Engineer: The target is a VWFA domain-containing protein from Oppiella nova.

Target sequence: MSRNSKEGIVLAMDCAKTMRDECRRGDRSVFEVSAQCLRNIVRQKIFAETKNEYLLMRFSASDGVRVVPQKGGLMCPPNFHLLRHLMNDLSDVTRVTSDPISVMDALDEAIKQLVEYTRLKKLSDKKIALLTNFGHFDDKDMHRFDTDIGKRLRQLGIKLIII

Starting minibinder: MELTKEELLEFWKENKEEMKEAYKQFPGIVVVPAEEAEETGSLEASVEELFDSPPTKGTLIALLLIYIAYKS

The two are predicted to dock like this:
Amino acid sequence: MSRNSKEGIVLAMDCAKTMRDECRRGDRSVFEVSAQCLRNIVRQKIFAETKNEYLLMRFSASDGVRVVPQKGGLMCPPNFHLLRHLMNDLSDVTRVTSDPISVMDALDEAIKQLVEYTRLKKLSDKKIALLTNFGHFDDKDMHRFDTDIGKRLRQLGIKLIII
Amino acid sequence: MELTKEELLEFWKENKEEMKEAYKQFPGIVVVPAEEAEETGSLEASVEELFDSPPTKGTLIALLLIYIAYKS
Repeated sequence: MSRNSKEGIVLAMDCAKTMRDECRRGDRSVFEVSAQCLRNIVRQKIFAETKNEYLLMRFSASDGVRVVPQKGGLMCPPNFHLLRHLMNDLSDVTRVTSDPISVMDALDEAIKQLVEYTRLKKLSDKKIALLTNFGHFDDKDMHRFDTDIGKRLRQLGIKLIII
Repeated sequence: MELTKEELLEFWKENKEEMKEAYKQFPGIVVVPAEEAEETGSLEASVEELFDSPPTKGTLIALLLIYIAYKS
């Protein structure tokens, strides 16, 4: 059967103070829009019969690149505990006060998590959803993408979705 | 040194058609505007609207990354 595929998706959320900037529409912060995006994605998928599994990570200077704990410490199907965590932990933009870190650190860890998980389970598709306004992005980040991160994404067949 | 929106816009204006082609031809990286993803709850995007209006700094950086990946 051609439809027995399983997707592994890392949700990487920028939690630095630069995410307090206004979104394109100007009605909310990028943090608020991005957090609501995550909640809506997970909410829709809880009731769908899909083979998608998710890992949430957050990144900022104070967090480093932090994998948000789940039962078993692994990628999981979308569930109410994950949704409740998104509702509780990413609800207050006034607590988003940390300096940014390199997006490439977040991508590096996301790639490592997908590789590690693939050793445990066969994934048909690997994806990273990166939620950031690139509040910090310099020549070193660009070089690191060109010489390392971008090549690893291609070689490993990992789709990057930038939100 | 941090890339400014003005530098990114200059690059985009000079290379827009080539960047648009890279985006169409390189399916490994996609850009979804946050407001659209929030409204639909979907990670899938339309490519056409990204090039119709002046982009945000974040969008310009995302398009630059796609361009780099396509060219390498």

Analyst: All structures and binding outcomes discussed here are computed predictions, not measurements.

Engineer: The first round applies I29R+V31H+A34S+L65F to the binder. What do those residues touch, and how does it fare?

Analyst: On the binder's strand, I29 rests on target L160 and I162. L65, in helix 4, sits against target F134, F137 and F145, while binder V31 and A34 make only glancing contact. The variant ranks far worse than its parent, the starting design. It has no reliable bound arrangement, so contacts cannot explain the loss.

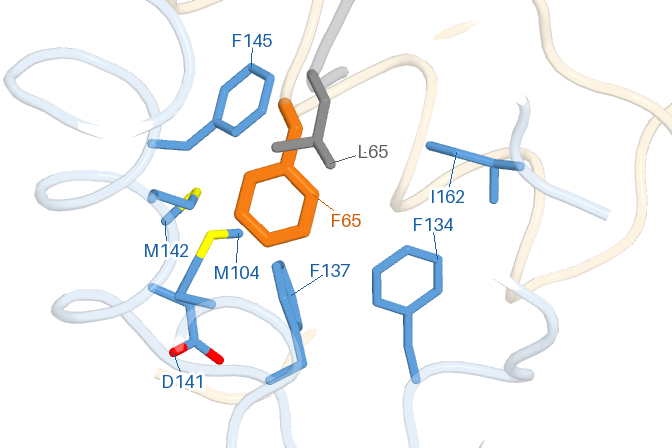
L65F among target F134, F137 and F145, with the old side chain gray, the new one orange and target residues blue. Here and below, any dashes link polar atoms that lie close in one sampled model; a bond that most other predictions lack is treated as absent in the text.

Engineer: What about I29R+G58H+L65F? G58, in helix 4, just grazes target N133 and F134.

Analyst: That also ranks far worse. Binder H58 and F65 add contacts, both reaching target I162, but R29 makes only faint ones, and binder V30 loses its packing on target K159 and I161. A charge in place of isoleucine may unsettle the strand, though that mutation is not isolated.

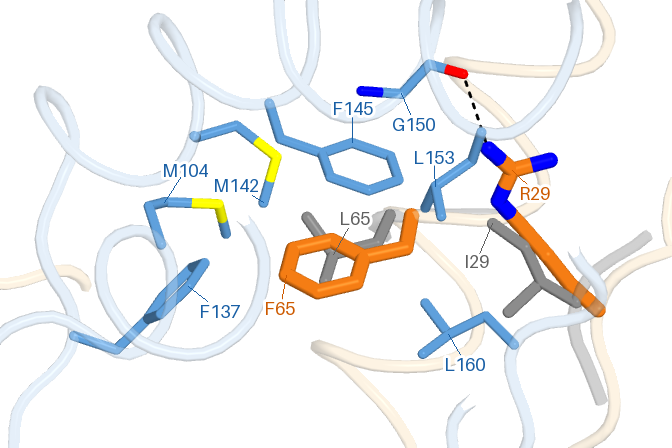
L65F and I29R, with target F137, F145, L153 and L160.

Engineer: Next is E2W+L3M, in the N-terminal loop. E2 brushes target G135 through D138, and L3 has both packing and a backbone hydrogen bond with target F137.

Analyst: The pair is predicted to be tolerated, and the parent stays. W2 covers target F137, D138, D139 and M142, while M3 has no lasting contact. The gain at one position plausibly offsets the loss at the other.

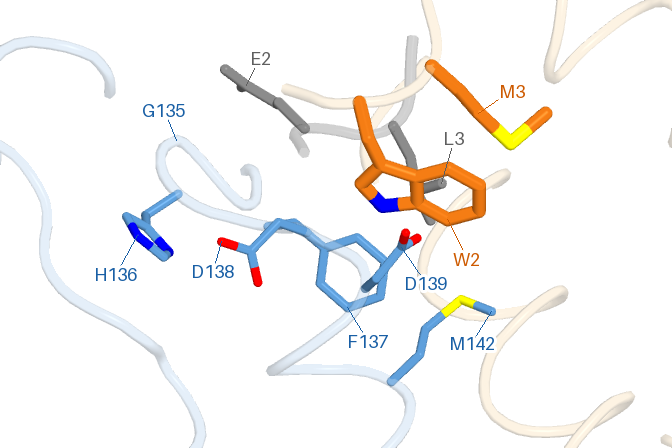
E2W and L3M beside target F137, D138, D139 and M142.

Engineer: And E35A+K57T+I68H? E35, in helix 2, hydrogen-bonds to the backbone of target R24 and R25. In helix 4, K57 skims target F134 and G135, and I68 leans on target M142 and D146.

Analyst: It ranks level with the parent and is not kept. A35 gives up those bonds and T57 has no steady partner, but H68 retains target M142 and hydrogen-bonds to D146. Either that compensates, or the lost bonds matter little.

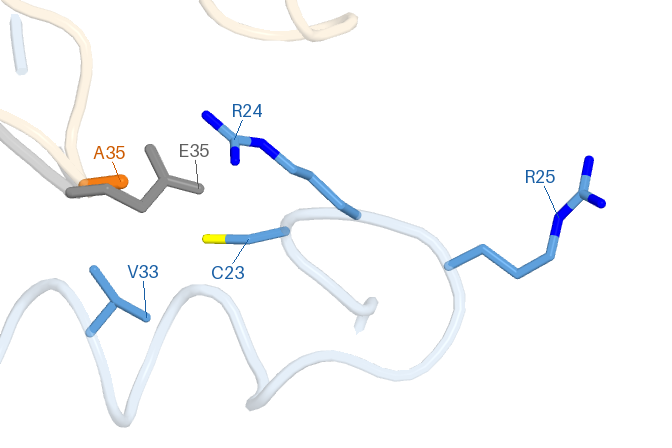
E35A near target C23, R24, R25 and V33.

Engineer: How does M1Y+E2S+V30Y+S72D do? Binder V30 pairs its backbone with target L160 and I162 and lies against K159 and I161. M1 has a backbone bond to target D139, and the terminal S72 lightly touches target D146 and R154.

Analyst: It is predicted to be very damaging. Y30 preserves the strand contacts, but binder residues 1 and 3 lose their backbone bonds to the target, and D72 lands near target D146. A looser N-terminus and repulsion between the acids could both contribute.

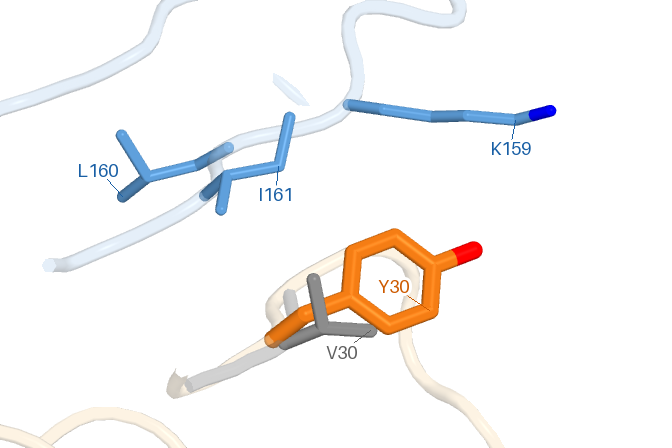
V30Y alongside target K159, L160 and I161.

Engineer: Then P33I+A62V+L65A. The loop residue P33 has no regular contact, A62 in helix 4 meets target I162, and L65 faces the target's phenylalanine cluster.

Analyst: This ranks far worse. I33 reaches target R24 and V62 adds target F134, but A65 loses target F134 and F137, touching M142 and F145. Alanine may underfill the cluster, and the branched valine may crowd its own site.

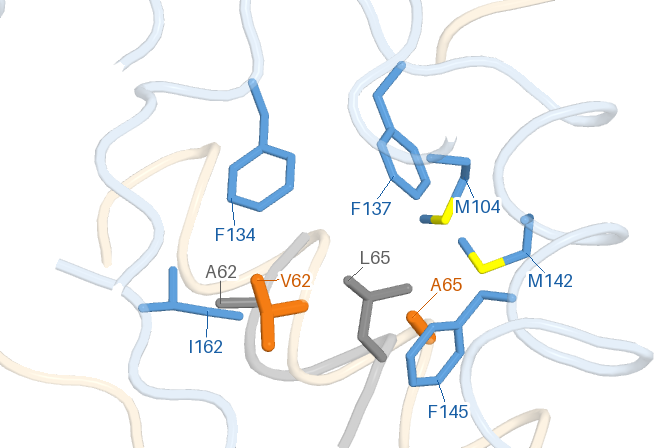
L65A and A62V, with target F134, F137, F145 and I162.

Engineer: What happens with L3F+V30T+A34L? L3 lies on target F137, binder V30 on target K159 and I161, and A34, in helix 2, hardly reaches target V33 and I163.

Analyst: The combination ranks better and becomes the parent. F3 spreads over target F137, D138, D139 and M142, and L34 fits against target V30, V33, S34 and I163. T30 keeps the backbone pairing without valine's packing. The larger hydrophobic side chains probably fill unused space, although no single mutation can take the credit.

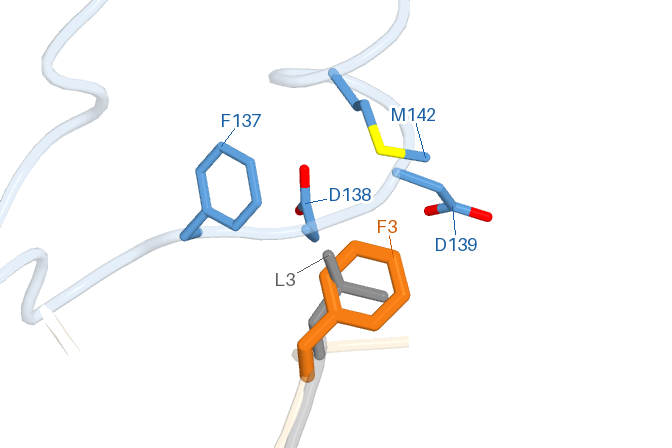
L3F beside target F137, D138, D139 and M142.

Engineer: On that parent comes E35A+L64S. E35 still bonds to the backbone of target R24 and R25, and L64, in helix 4, contacts target M142.

Analyst: The pair is predicted to be damaging. Both new residues make only marginal contact, and binder E39 loses its salt bridge to target R25. Since E35A was tolerated in other company, the loss of leucine against methionine is a reasonable suspect, but the parent differs too.

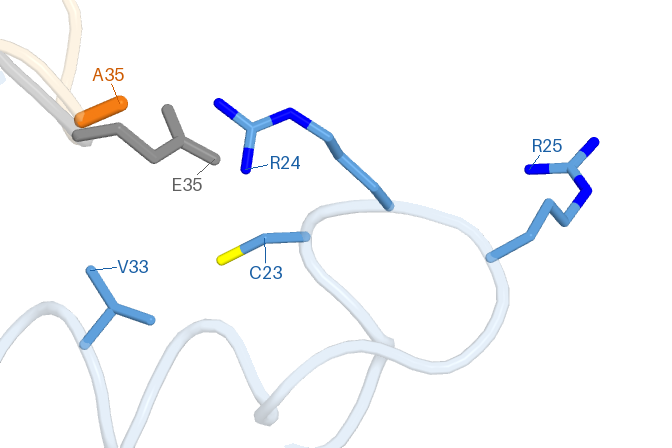
E35A, with target C23, R24, R25 and V33.

Engineer: And M1Q+I29E+E35N? In this parent M1 only skirts target D138 and D139, while I29 nestles among target F145, L160 and I162.

Analyst: It ranks far worse. Q1 changes little, N35 drops the bonds to the target's arginine loop, and E29 retains only target L160. Burying a carboxylate among hydrophobic groups is costly, so position 29 appears to dislike charge of either sign.

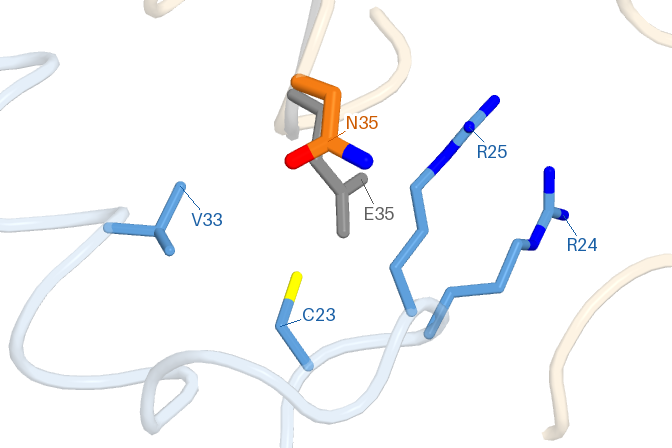
E35N near target C23, R24, R25 and V33.

Engineer: Next, L43E+T56N+I68L. The loop residues L43 and T56 touch target I161 and R24 respectively, and I68 touches target M142 and D146.

Analyst: This one ranks worse. E43 keeps target I161 and forms a salt bridge with K127, but N56 loosens from target R24, L68 loses target D146, and binder T40 no longer bonds to target Q44. The new ion pair apparently cannot repay these scattered losses.

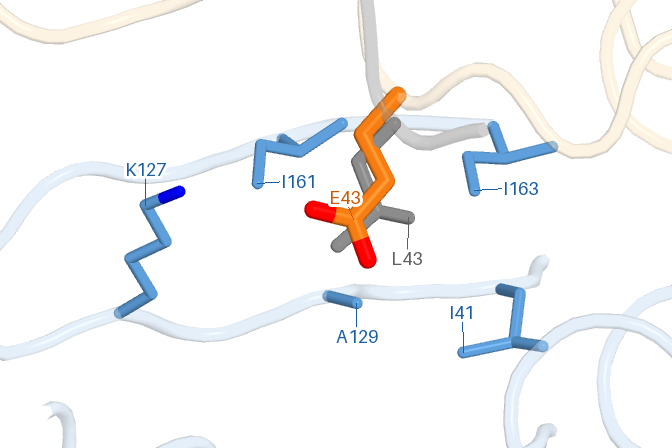
L43E among target I41, K127, A129, I161 and I163.

Engineer: What about I29L+T30L+L43F? I29 contacts target F145, L160 and I162, T30 supplies backbone pairing, and L43 contacts target I161.

Analyst: Together they are predicted to be damaging. L30 picks up target I161, and F43 extends to target I41, A129 and I163. However, L29 loses target I162, and binder A37 loses target I163. Altered side-chain shapes along the strand may outweigh the added packing.

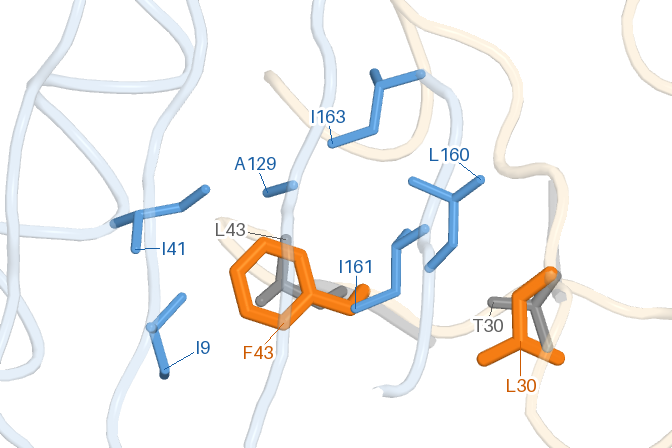
L43F and T30L, with target I41, A129, I161 and I163.

Engineer: How about F3K+I29R? It replaces the ring lying across target F137, D138, D139 and M142, along with the strand's isoleucine.

Analyst: That ranks far worse. K3 makes a salt bridge with target D139 but no longer packs against F137. R29 bonds to the backbone of target G150 and keeps L160, losing F145 and I162. Polar contacts seem a poor exchange for hydrophobic packing here.

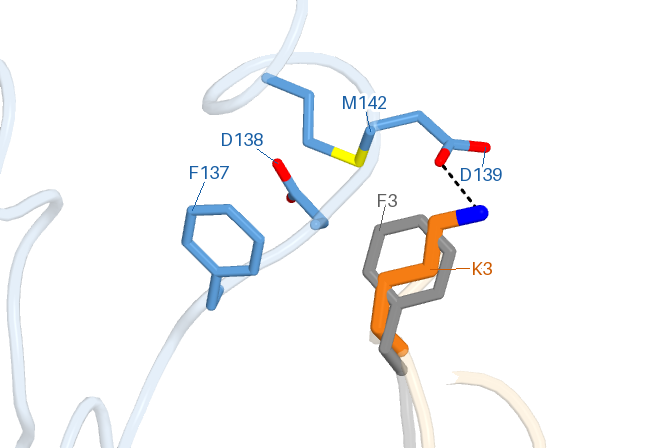
F3K beside target F137, D138, D139 and M142.

Engineer: Then V31P+E39M+P54H. The strand's V31 grazes target I162, E39 in helix 2 pairs with target R25, and the loop residue P54 has a backbone bond to target R24.

Analyst: The variant ranks worse. H54 keeps that bond and P31 stays peripheral, but M39 loses the salt bridge, and binder E35 loses its bonds to the same target loop. That may explain it, though proline also tends to distort strands.

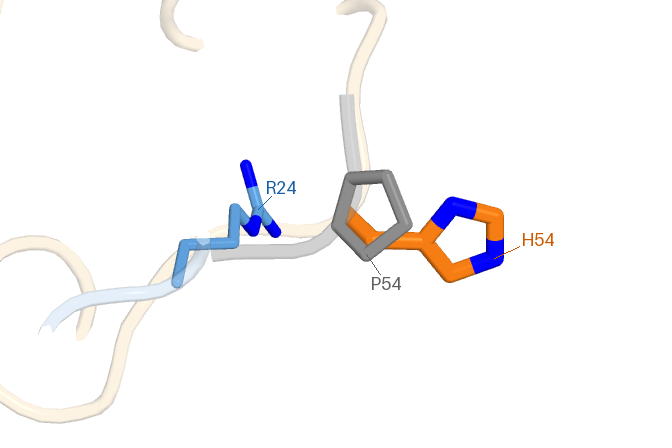
P54H next to target R24.

Engineer: What does L43F+I66V do? L43 rests on target I161, and I66, in helix 4, has no consistent target contact.

Analyst: It is predicted to be advantageous, and both mutations carry forward. F43 spans target I9, I41, A129, I161 and I163, while V66 stays off the interface. The ring probably fills this hydrophobic patch more fully, which would point to the strand mutations as the trouble when L43F appeared earlier. An indirect contribution from V66 remains possible.

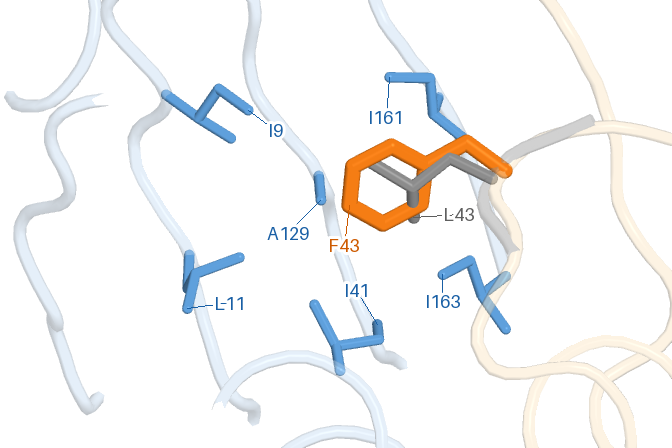
L43F among target I9, L11, I41, A129, I161 and I163.

Engineer: Next is M1S+W12Y+E36I+S53T. M1 brushes target D138 and D139, and the loop residue S53 brushes target R24. W12 in helix 1 and E36 in helix 2 have no stable target partners.

Analyst: This ranks better and becomes the parent. None of the new side chains makes firm contact, so their own interactions do not explain the gain. Elsewhere, binder T30 picks up target I161, E35 forms a salt bridge with target R24, and F43 trades target I163 for L11, perhaps reflecting a small shift in seating.

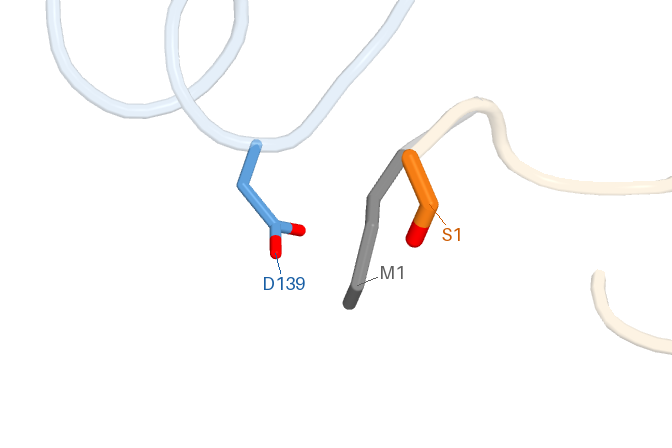
M1S near target D139.

Engineer: And I29V+E35G+A37L+I68V? I29 touches target L160 and I162, E35 holds target R24 and R25, A37 in helix 2 meets target I163, and I68 meets target M142 and D146.

Analyst: The set is predicted to be tolerated, leaving the parent in place. V29 keeps only target L160, G35 loses contact and V68 nearly does, while L37 adds target C37 and I41. That extra packing may balance the trimming elsewhere.

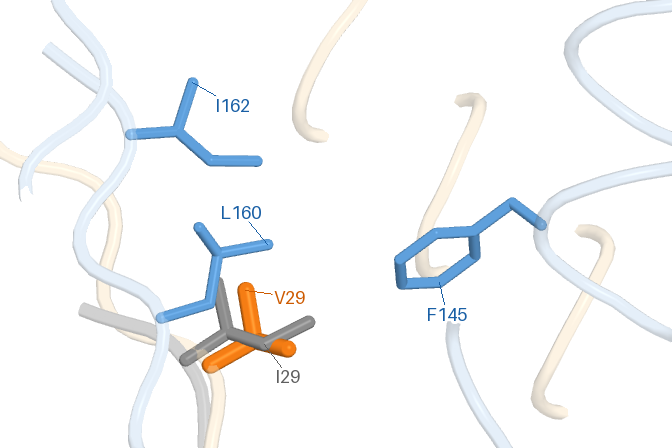
I29V, with target F145, L160 and I162.

Engineer: What about T30Q+E35Q+E38R+A62V? E38, in helix 2, has a salt bridge to target R28 and lies against V33, Q36 and C37. T30 touches target I161, E35 the arginine loop, and A62 target I162.

Analyst: It ranks far worse. R38 pairs with target D27 but sits close to R24 and R28, and Q35 loses its salt bridge. Q30 bonds to target K159, and V62 adds target F134. Repulsion from the basic loop is plausible, although A62V also featured in an earlier large drop.

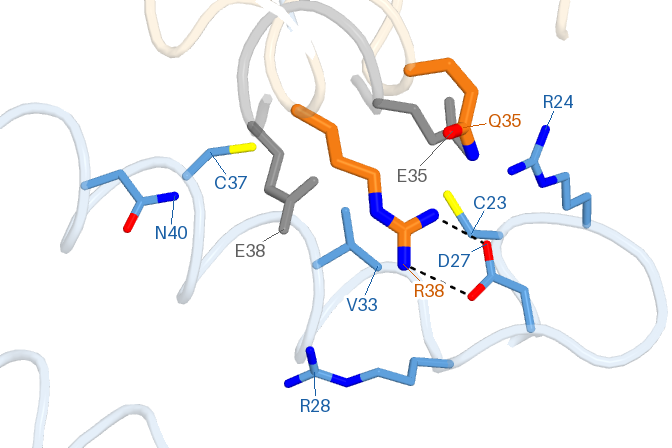
E38R and E35Q near target R24, D27, R28 and V33.

Engineer: Then F26M+A62V. The loop residue F26 scarcely touches target R154, and A62 sits on target I162.

Analyst: This is predicted to be very damaging. M26 has no steady contact and V62 again adds target F134, while binder I29 loses target I162, T30 loses target I161, and F3 loses its backbone bond to target F137. Valine may wedge the surfaces apart, consistent with every round containing it, but F26M could also disturb the binder's fold.

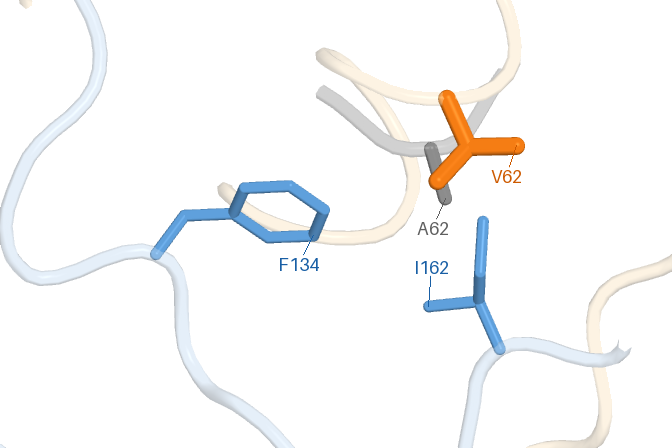
A62V beside target F134 and I162.

Engineer: How does S42T+P54K+L65F fare? The loop residues S42 and P54 lightly touch target I41 and R24 respectively, and L65 contacts target M104, F134, F137 and F145.

Analyst: It ranks worse. F65 has the same partners as leucine, and T42 and K54 remain marginal. Binder I29 loses target L160, while F3 and E35 lose bonds to the backbone of target F137 and R25. The ring may displace its neighbours, or lysine may be unwelcome near target R24.

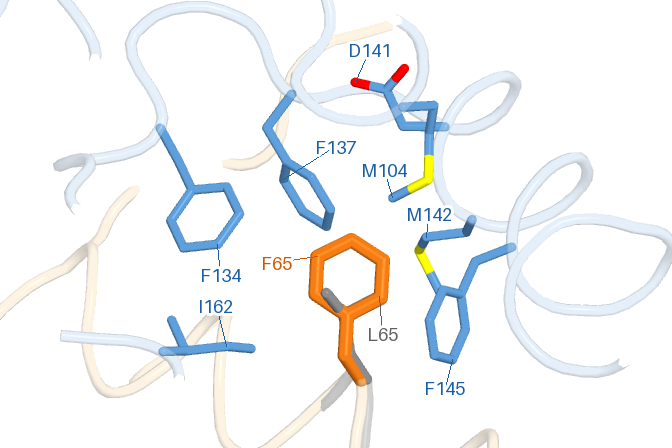
L65F among target M104, F134, F137 and F145.

Engineer: Which design is best overall?

Analyst: The one carrying M1S+L3F+W12Y+V30T+A34L+E36I+L43F+S53T+I66V. It ranks far better than the start, and its interface is predicted with confidence.

Final sequence: SEFTKEELLEFYKENKEEMKEAYKQFPGITVVPLEIAEETGSFEASVEELFDTPPTKGTLIALLLVYIAYKS

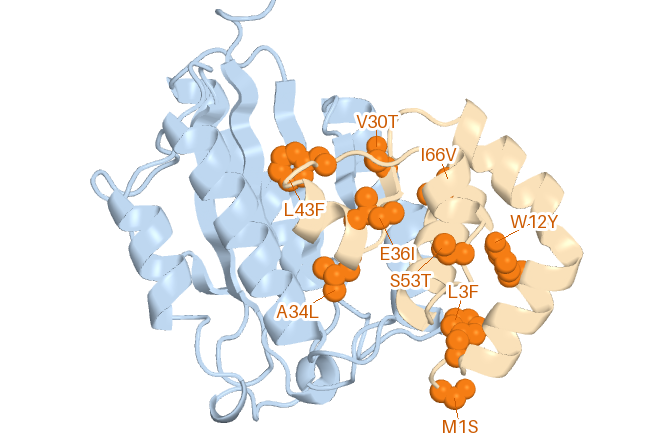
The final complex, with the target pale blue, the binder pale orange and side chains that differ from the start as orange spheres.

Engineer: So what does this target want from a binder?

Analyst: The predictions favor a binder whose backbone at G28, T30 and V32 pairs with the target strand at L160 and I162, flanked by hydrophobic packing. That means isoleucine at binder position 29, with valine tolerated in one combination. Larger hydrophobic residues appear to suit three binder sites: F3 over target F137 and M142, L34 against target V33 and I163, and F43 in the patch around target I9, I41 and I161. Helix 4 presents I61, L64, L65 and I68 to the target's phenylalanines and M142, with a small alanine at 62. Acidic binder residues E38 and E39 complement target R28 and R25, while E35 seems more replaceable.

The predictions disfavor designs with a charge at 29, valine at 62, alanine or phenylalanine at 65, or arginine at 38. Because mutations always came in groups, each preference is an inference, best supported where it recurs. Added contacts often accompanied a worse ranking, so the favored approach is to fill open hydrophobic space while preserving the packing around the strand.